Mutating a minibinder against an Oxalicibacterium adhesin

The target is an adhesin from Oxalicibacterium, possibly a single domain of it: MFKYLMAIPASLALLATMPAQASDITVICNVQQTTDGKPQASFKRRYEIDLEPRYFKTSVDTGKGFLGEQEGFPQDINASRIVFVDDGEIMQYYDRSNGEYFYQDVSANIEATGTCTEKTAAPKPDAVKPLPARE

The starting binder is: QSKSRRYFSRDYDEILEEIKERVLAQVSDPKKRKAIEKLIDKYKKLKGFNENSIIKLLFKLSEIIDSEDEEEEQQ

All structures and binding effects described here come from computer prediction, with no laboratory test behind them.

Design 1 makes I54F, I65F and D66E in the binder's third helix. Ile54 rests on the target's Gln70, while Ile65 packs against its Lys64 and Asp66 forms a salt bridge with that lysine. Is this an upgrade or a downgrade on the parent, the best design so far?

Result: A predicted downgrade. Phe65 still meets Lys64, but Glu66 only grazes it. Phe54 lies on the target's Gly68 instead of Gln70, and binder Phe59 leaves the target's Phe43. The lost salt bridge and altered packing may both contribute.

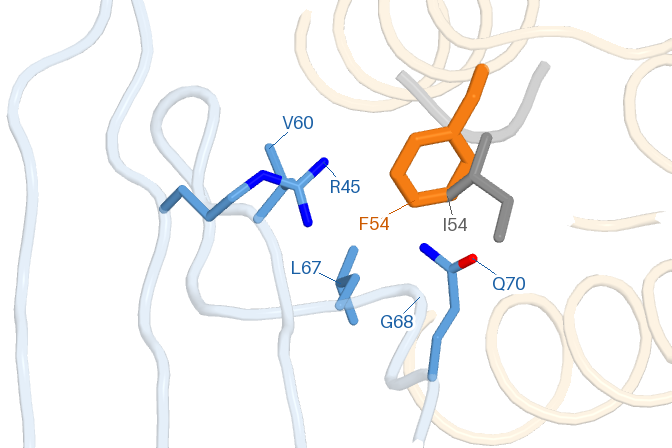
I54F near the target's Arg45, Val60, Leu67, Gly68 and Gln70, with the old side chain gray, the new one orange and target residues blue. Here and below, any dashes link polar atoms that lie close in one sampled model; a bond that most other predictions lack is treated as absent in the text.

Design 2 combines S9E, F59Y and D66S. Loop residue Ser9 hydrogen-bonds to the target's Glu71, Phe59 in the third helix sits on the target's Ala41, Phe43 and Thr62, and Asp66 pairs with its Lys64. Is this a stronger binder than the parent?

Result: No, it is predicted to be much weaker. Glu9 and Ser66 hold no lasting contacts, and Tyr59 gains a hydrogen bond to the target's Ser42 backbone but loses Phe43. Repulsion between Glu9 and Glu71 may compound these losses.

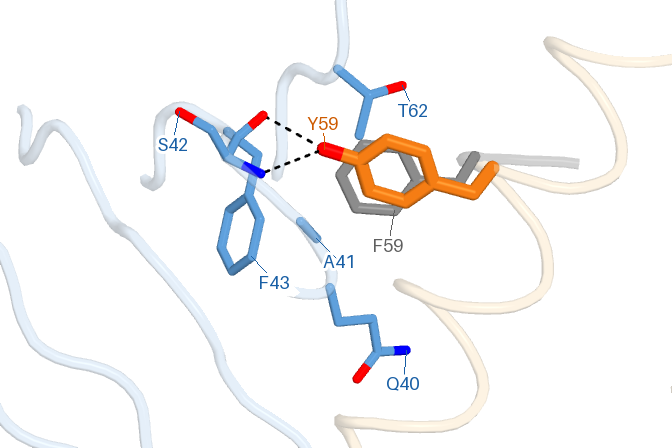
F59Y beside the target's Gln40, Ala41, Ser42, Phe43 and Thr62.

Design 3 makes only I54P, replacing the isoleucine on the target's Gln70. Does this weaken binding?

Result: Yes, in the model. Pro54 scarcely reaches Gly68 or Gln70. The binder's Tyr7 and Phe8 gain contacts, but its Asn52 leaves the target's Ile110 and its Glu51 nears the like-charged target Asp105. Proline probably strains the helix as well as offering less packing surface.

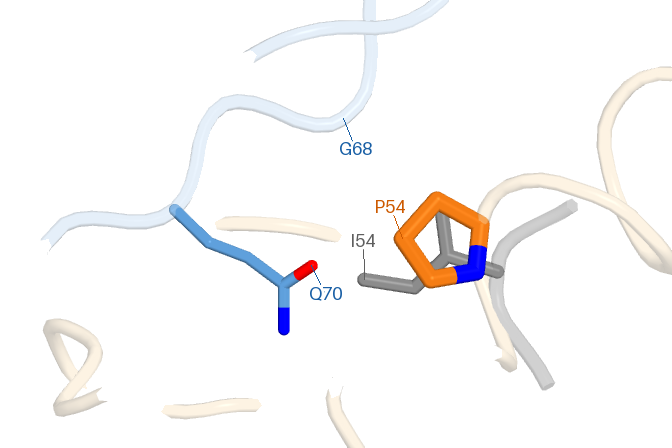
I54P with the target's Gly68 and Gln70.

Design 4 makes I15V in the first helix, where Ile15 touches the target's Gly68 and Gln70. Is this an upgrade or a downgrade?

Result: A predicted upgrade, and it becomes the parent. Val15, one carbon smaller, touches only Gly68. That alone does not explain the gain, though a smaller side chain might let the neighboring binder loop settle against the target.

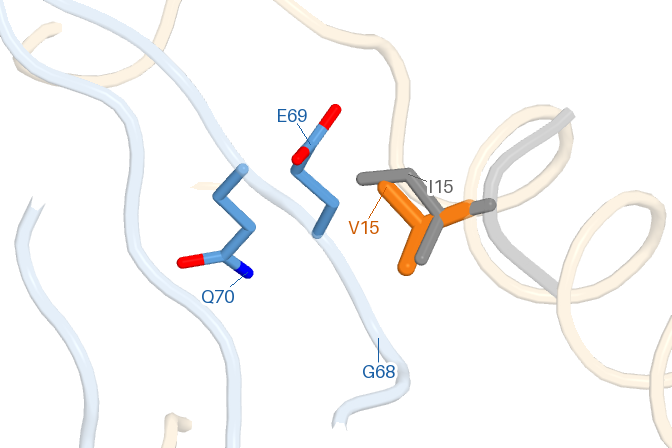
I15V with the target's Gly68, Glu69 and Gln70.

Design 5 combines R5Y, Y7S and E51M. In the new parent, loop residue Arg5 has no stable contact, while Tyr7 packs on the target's Val85 and Asp87 and hydrogen-bonds to the latter. Glu51, in the third helix, forms a salt bridge with the target's Arg45 and a hydrogen bond with its Gln92. Is binding stronger?

Result: No, far weaker by prediction. Ser7 loses contact, Tyr5 and Met51 only brush the target, and the binder shifts. Its Phe8 loses its packing and its Ser9 a backbone hydrogen bond. Removing both an aromatic anchor and a charge pair is a likely cause.

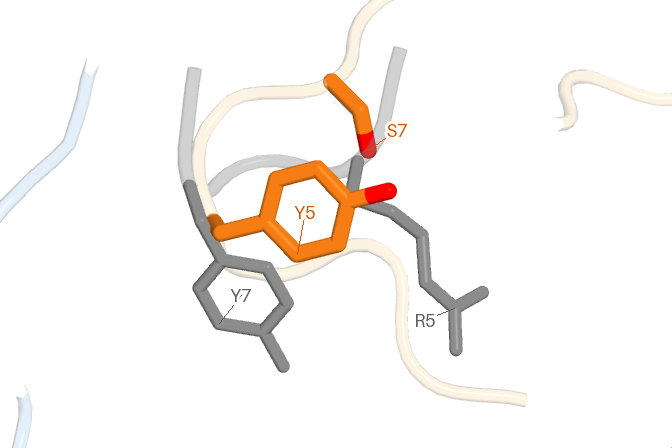
Y7S and R5Y, with the old binder overlaid on the new pose and no target residue near enough to draw.

Design 6 makes Y7N, R22Q and E51M. Tyr7 holds the target's Val85 and Asp87, and Glu51 its Arg45 and Gln92. Arg22, in the first helix, hydrogen-bonds to the target's Phe66 backbone and leans on its Leu67. Do these mutations weaken binding?

Result: Yes, the predicted loss is large. Asn7 just skims the target's Gly72 and Phe73, Gln22 keeps only the Leu67 contact, and Met51 moves to the target's Tyr103. Binder Ser9 again loses its backbone bond. The new packing apparently cannot replace so many polar interactions.

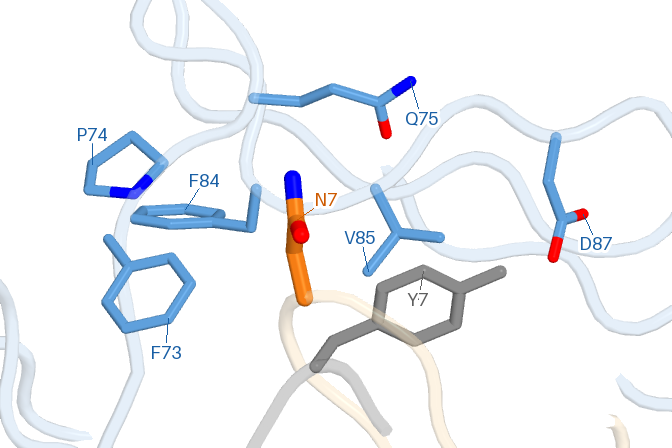
Y7N near the target's Phe73, Pro74, Gln75, Phe84, Val85 and Asp87.

Design 7 combines Y7H, R10K and F59L. Tyr7 lies on the target's Val85 and Asp87, loop residue Arg10 touches its Glu69 backbone and Glu71, and Phe59 covers its Ala41, Phe43 and Thr62. Is this an upgrade or a downgrade?

Result: A computed downgrade. His7 hardly reaches Asp87, Lys10 has no steady partner, and Leu59 keeps only Thr62. All three are smaller than the residues they replace and seem to cover less of the target.

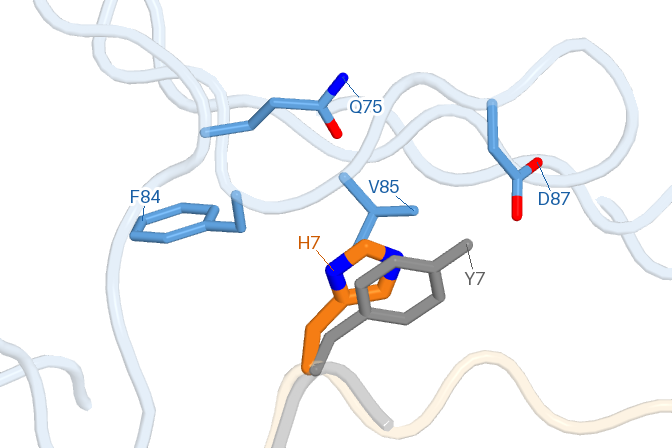
Y7H near the target's Gln75, Phe84, Val85 and Asp87.

Design 8 makes V15I, S62E and D66E. Val15 touches the target's Gly68. In the third helix, Ser62 hydrogen-bonds to the target's Thr62 and, like Asp66, contacts its Lys64. Is this stronger than the parent?

Result: No, the model makes it much weaker. Ile15 keeps Gly68 and Glu66 the salt bridge, but Glu62 lies along the target's Thr62, Gly63 and Lys64 without the hydrogen bond. The binder shifts, and its Tyr7 and Arg10 lose contacts. The longer side chains may push it out of place.

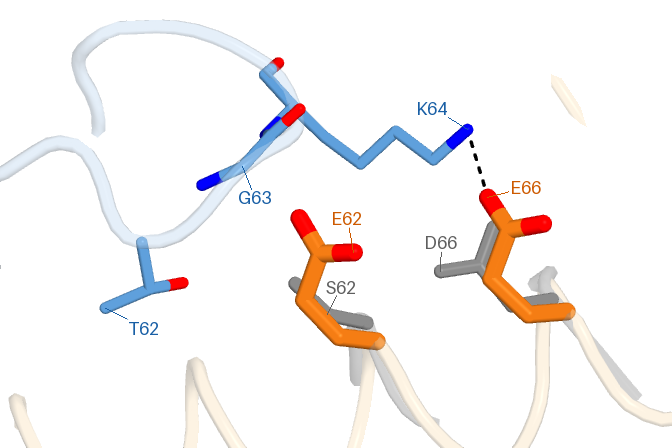
S62E and D66E with the target's Thr62, Gly63 and Lys64.

Design 9 makes D41E in the second helix, where Asp41 has no stable target contact. Does this weaken binding?

Result: No, predicted binding looks unaffected, and the parent stays. Glu41 keeps the charge and also makes no contact.

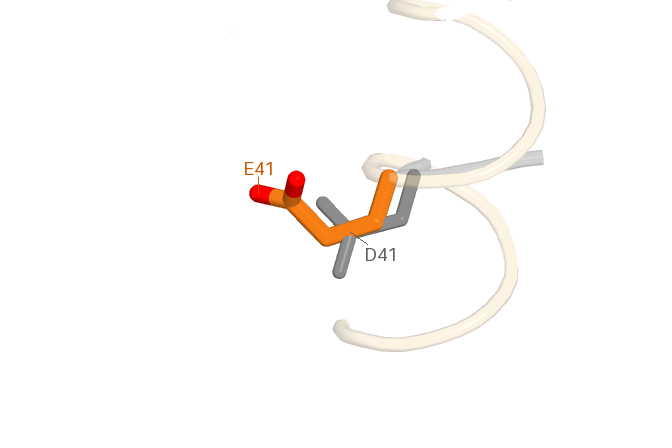
D41E, with no target residue close enough to draw.

Design 10 combines Y7D, F8Y and D66N. Tyr7 holds the target's Val85 and Asp87, Phe8 packs on its Phe56 and Gln70, and Asp66 pairs with its Lys64. Is this an upgrade or a downgrade?

Result: A large predicted downgrade. Asp7 and Tyr8 both detach, and Asn66 offers Lys64 only a hydrogen bond. The binder moves, costing its Ser9, Arg10 and Asn52 contacts. Asp7 may be repelled by Asp87, and the hydroxyl of Tyr8 may fit poorly.

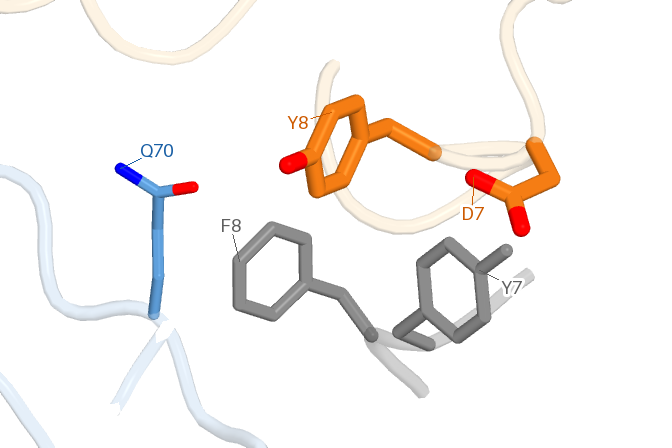
F8Y and Y7D near the target's Gln70, with the old binder overlaid on the new pose.

Design 11 makes Y7K, N52S and I65E. Tyr7 meets the target's Val85 and Asp87, and Ile65 its Lys64. Asn52, in the third helix, hydrogen-bonds to the target's Gln33, Thr35 and Gln40 and touches its Ile110. Is binding stronger?

Result: No, it is expected to be far weaker. Lys7 and Glu65 form no salt bridges, merely grazing the target's Glu71 and Lys64 respectively. Ser52 keeps only Ile110, probably being too short for the hydrogen bonds, and binder Phe8 and Gln26 also lose contacts.

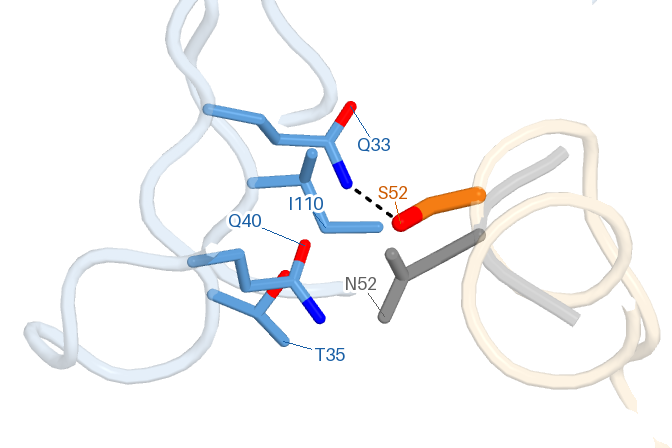
N52S with the target's Gln33, Thr35, Gln40 and Ile110.

Design 12 makes S4F in the binder's opening loop, where Ser4 has no steady partner. Does this weaken binding?

Result: No, the prediction is about the same, and the mutation is dropped. Phe4 reaches the target's Gln70, but this peripheral contact seems to add little.

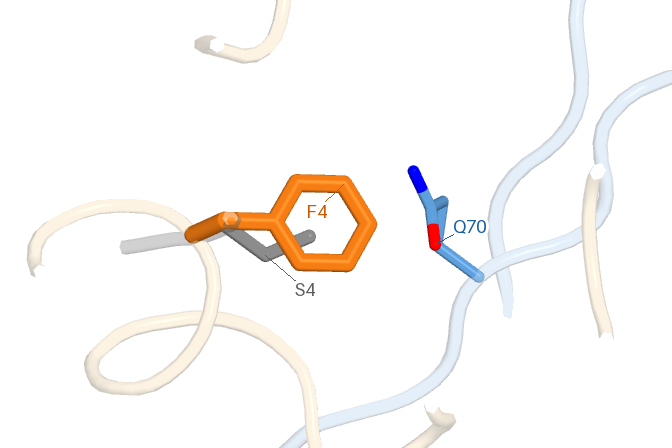
S4F with the target's Gln70.

Design 13 makes R5G, removing a loop side chain without lasting target contacts. Is this an upgrade or a downgrade?

Result: Neither; the model shows a sideways move, and the parent stays. Gly5 makes no contact either, suggesting that the arginine is dispensable.

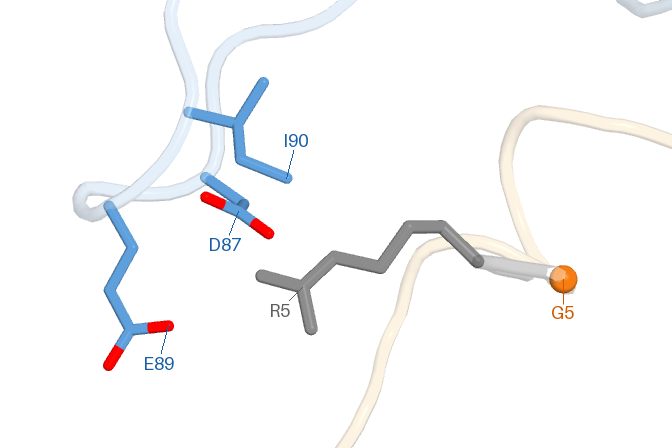
R5G near the target's Asp87, Glu89 and Ile90.

Design 14 combines R5S, S9L and S62D. Arg5 is unpartnered, Ser9 hydrogen-bonds to the target's Glu71 backbone, and Ser62 touches the target's Thr62 and Lys64. Is this stronger than the parent?

Result: Yes, stronger by prediction, and all three mutations carry forward. Leu9 keeps the backbone-to-backbone bond and packs on the target's Glu71 and Phe73. Asp62 hydrogen-bonds to Thr62 and rests on it, while Ser5 stays free. Binder Arg10 and Val15 gain contacts with the target's Gln70, though binder Gln26 loses a hydrogen bond. Leucine's hydrophobic packing is a plausible contributor, but its effect is not isolated.

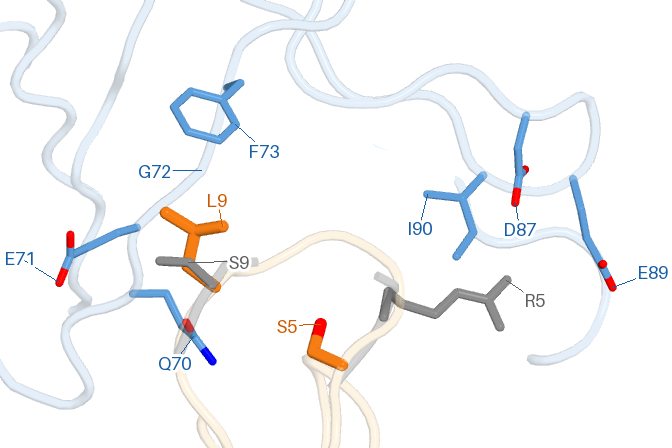
S9L and R5S near the target's Gln70, Glu71, Gly72, Phe73, Asp87, Glu89 and Ile90.

Design 15 makes R10K alone. Arg10 hydrogen-bonds to the target's Glu69 backbone and Gln70, and packs on Gln70 and Glu71. Does the swap weaken binding?

Result: No, computed binding is about level, and arginine stays. Lys10 keeps both hydrogen bonds and trades Gln70 packing for a salt bridge with Glu69, changes that may cancel.

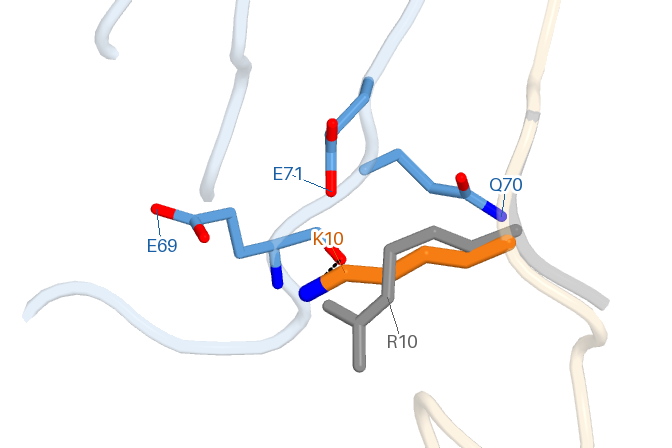
R10K with the target's Glu69, Gln70 and Glu71.

Design 16 makes R10K, E37I and D62N. Arg10 spans the target's Glu69 to Glu71, Glu37 in the second helix has no contact, and Asp62 hydrogen-bonds to the target's Thr62. Is this an upgrade or a downgrade?

Result: Neither, as predicted, so the parent stays. Lys10 behaves as in design 15, and Ile37 is unpartnered. Asn62 still bonds to Thr62 and also touches the target's Lys64, suggesting that position 62 needs no charge.

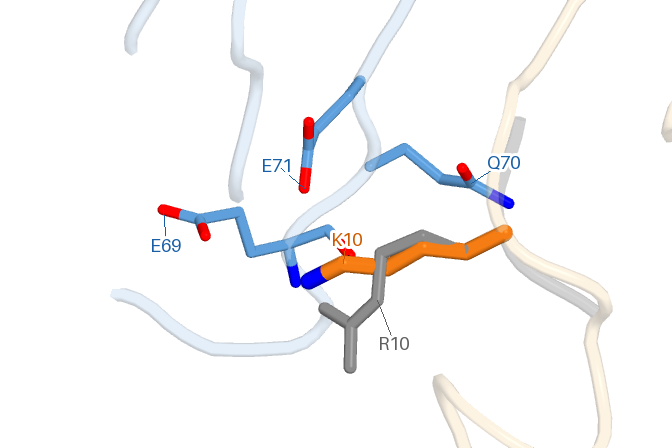
R10K in design 16, beside the target's Glu69, Gln70 and Glu71.

Design 17 combines R10K, K56Q and S67A. Arg10 meets the target's Glu69 to Glu71, while Lys56 and Ser67 in the third helix have no stable contacts. Is binding stronger?

Result: No, the prediction is roughly equivalent, and nothing is kept. Lys10 again pairs with Glu69, Gln56 just brushes the target's Gln40, and Ala67 stays free, so the interface changes little.

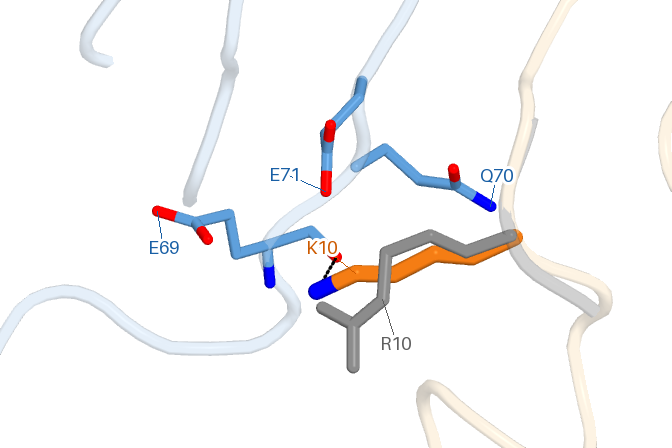
R10K in design 17, beside the target's Glu69, Gln70 and Glu71.

The best overall is design 14, which carries R5S, S9L, I15V and S62D and is predicted to bind far better than the starting binder: QSKSSRYFLRDYDEVLEEIKERVLAQVSDPKKRKAIEKLIDKYKKLKGFNENSIIKLLFKLDEIIDSEDEEEEQQ

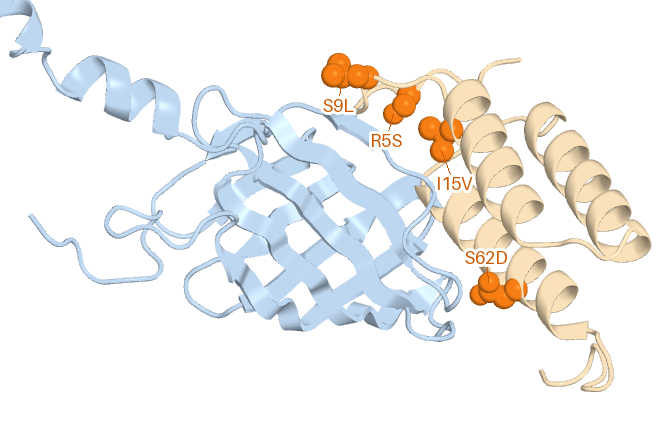
The final complex, with the target pale blue, the binder pale orange and the side chains that differ from the start as orange spheres.

What does this target want from a binder? The predictions favor a loop laid along the target's Glu69 to Glu71, held by backbone hydrogen bonds and flanked by large side chains. Binder Tyr7 covers the target's Val85 and Asp87, Phe8 its Phe56 and Gln70, and Leu9 its Glu71 and Phe73. Arginine or lysine suits position 10. In the first helix, the predictions favor a compact valine at 15 against the target's Gly68, with Arg22 reaching its Phe66 backbone.

In the third helix, they favor hydrophobic Ile55, Leu58 and Phe59 over the patch formed by the target's Phe43, Val60, Thr62 and Leu67. Polar residues border this patch: binder Glu51 pairs with the target's Arg45, Asn52 with its Gln33, a short aspartate or asparagine at 62 with its Thr62, and Asp66 with its Lys64.

The predictions argue against proline at 54, glutamate at 9 or 62, and replacing Tyr7, Glu51, Phe59 or Asp66. Apart from the proline, these mutations all come in combinations, so their individual costs are uncertain. The single mutations at binder positions 4, 5 and 41, which have no steady target contact beforehand, make little predicted difference.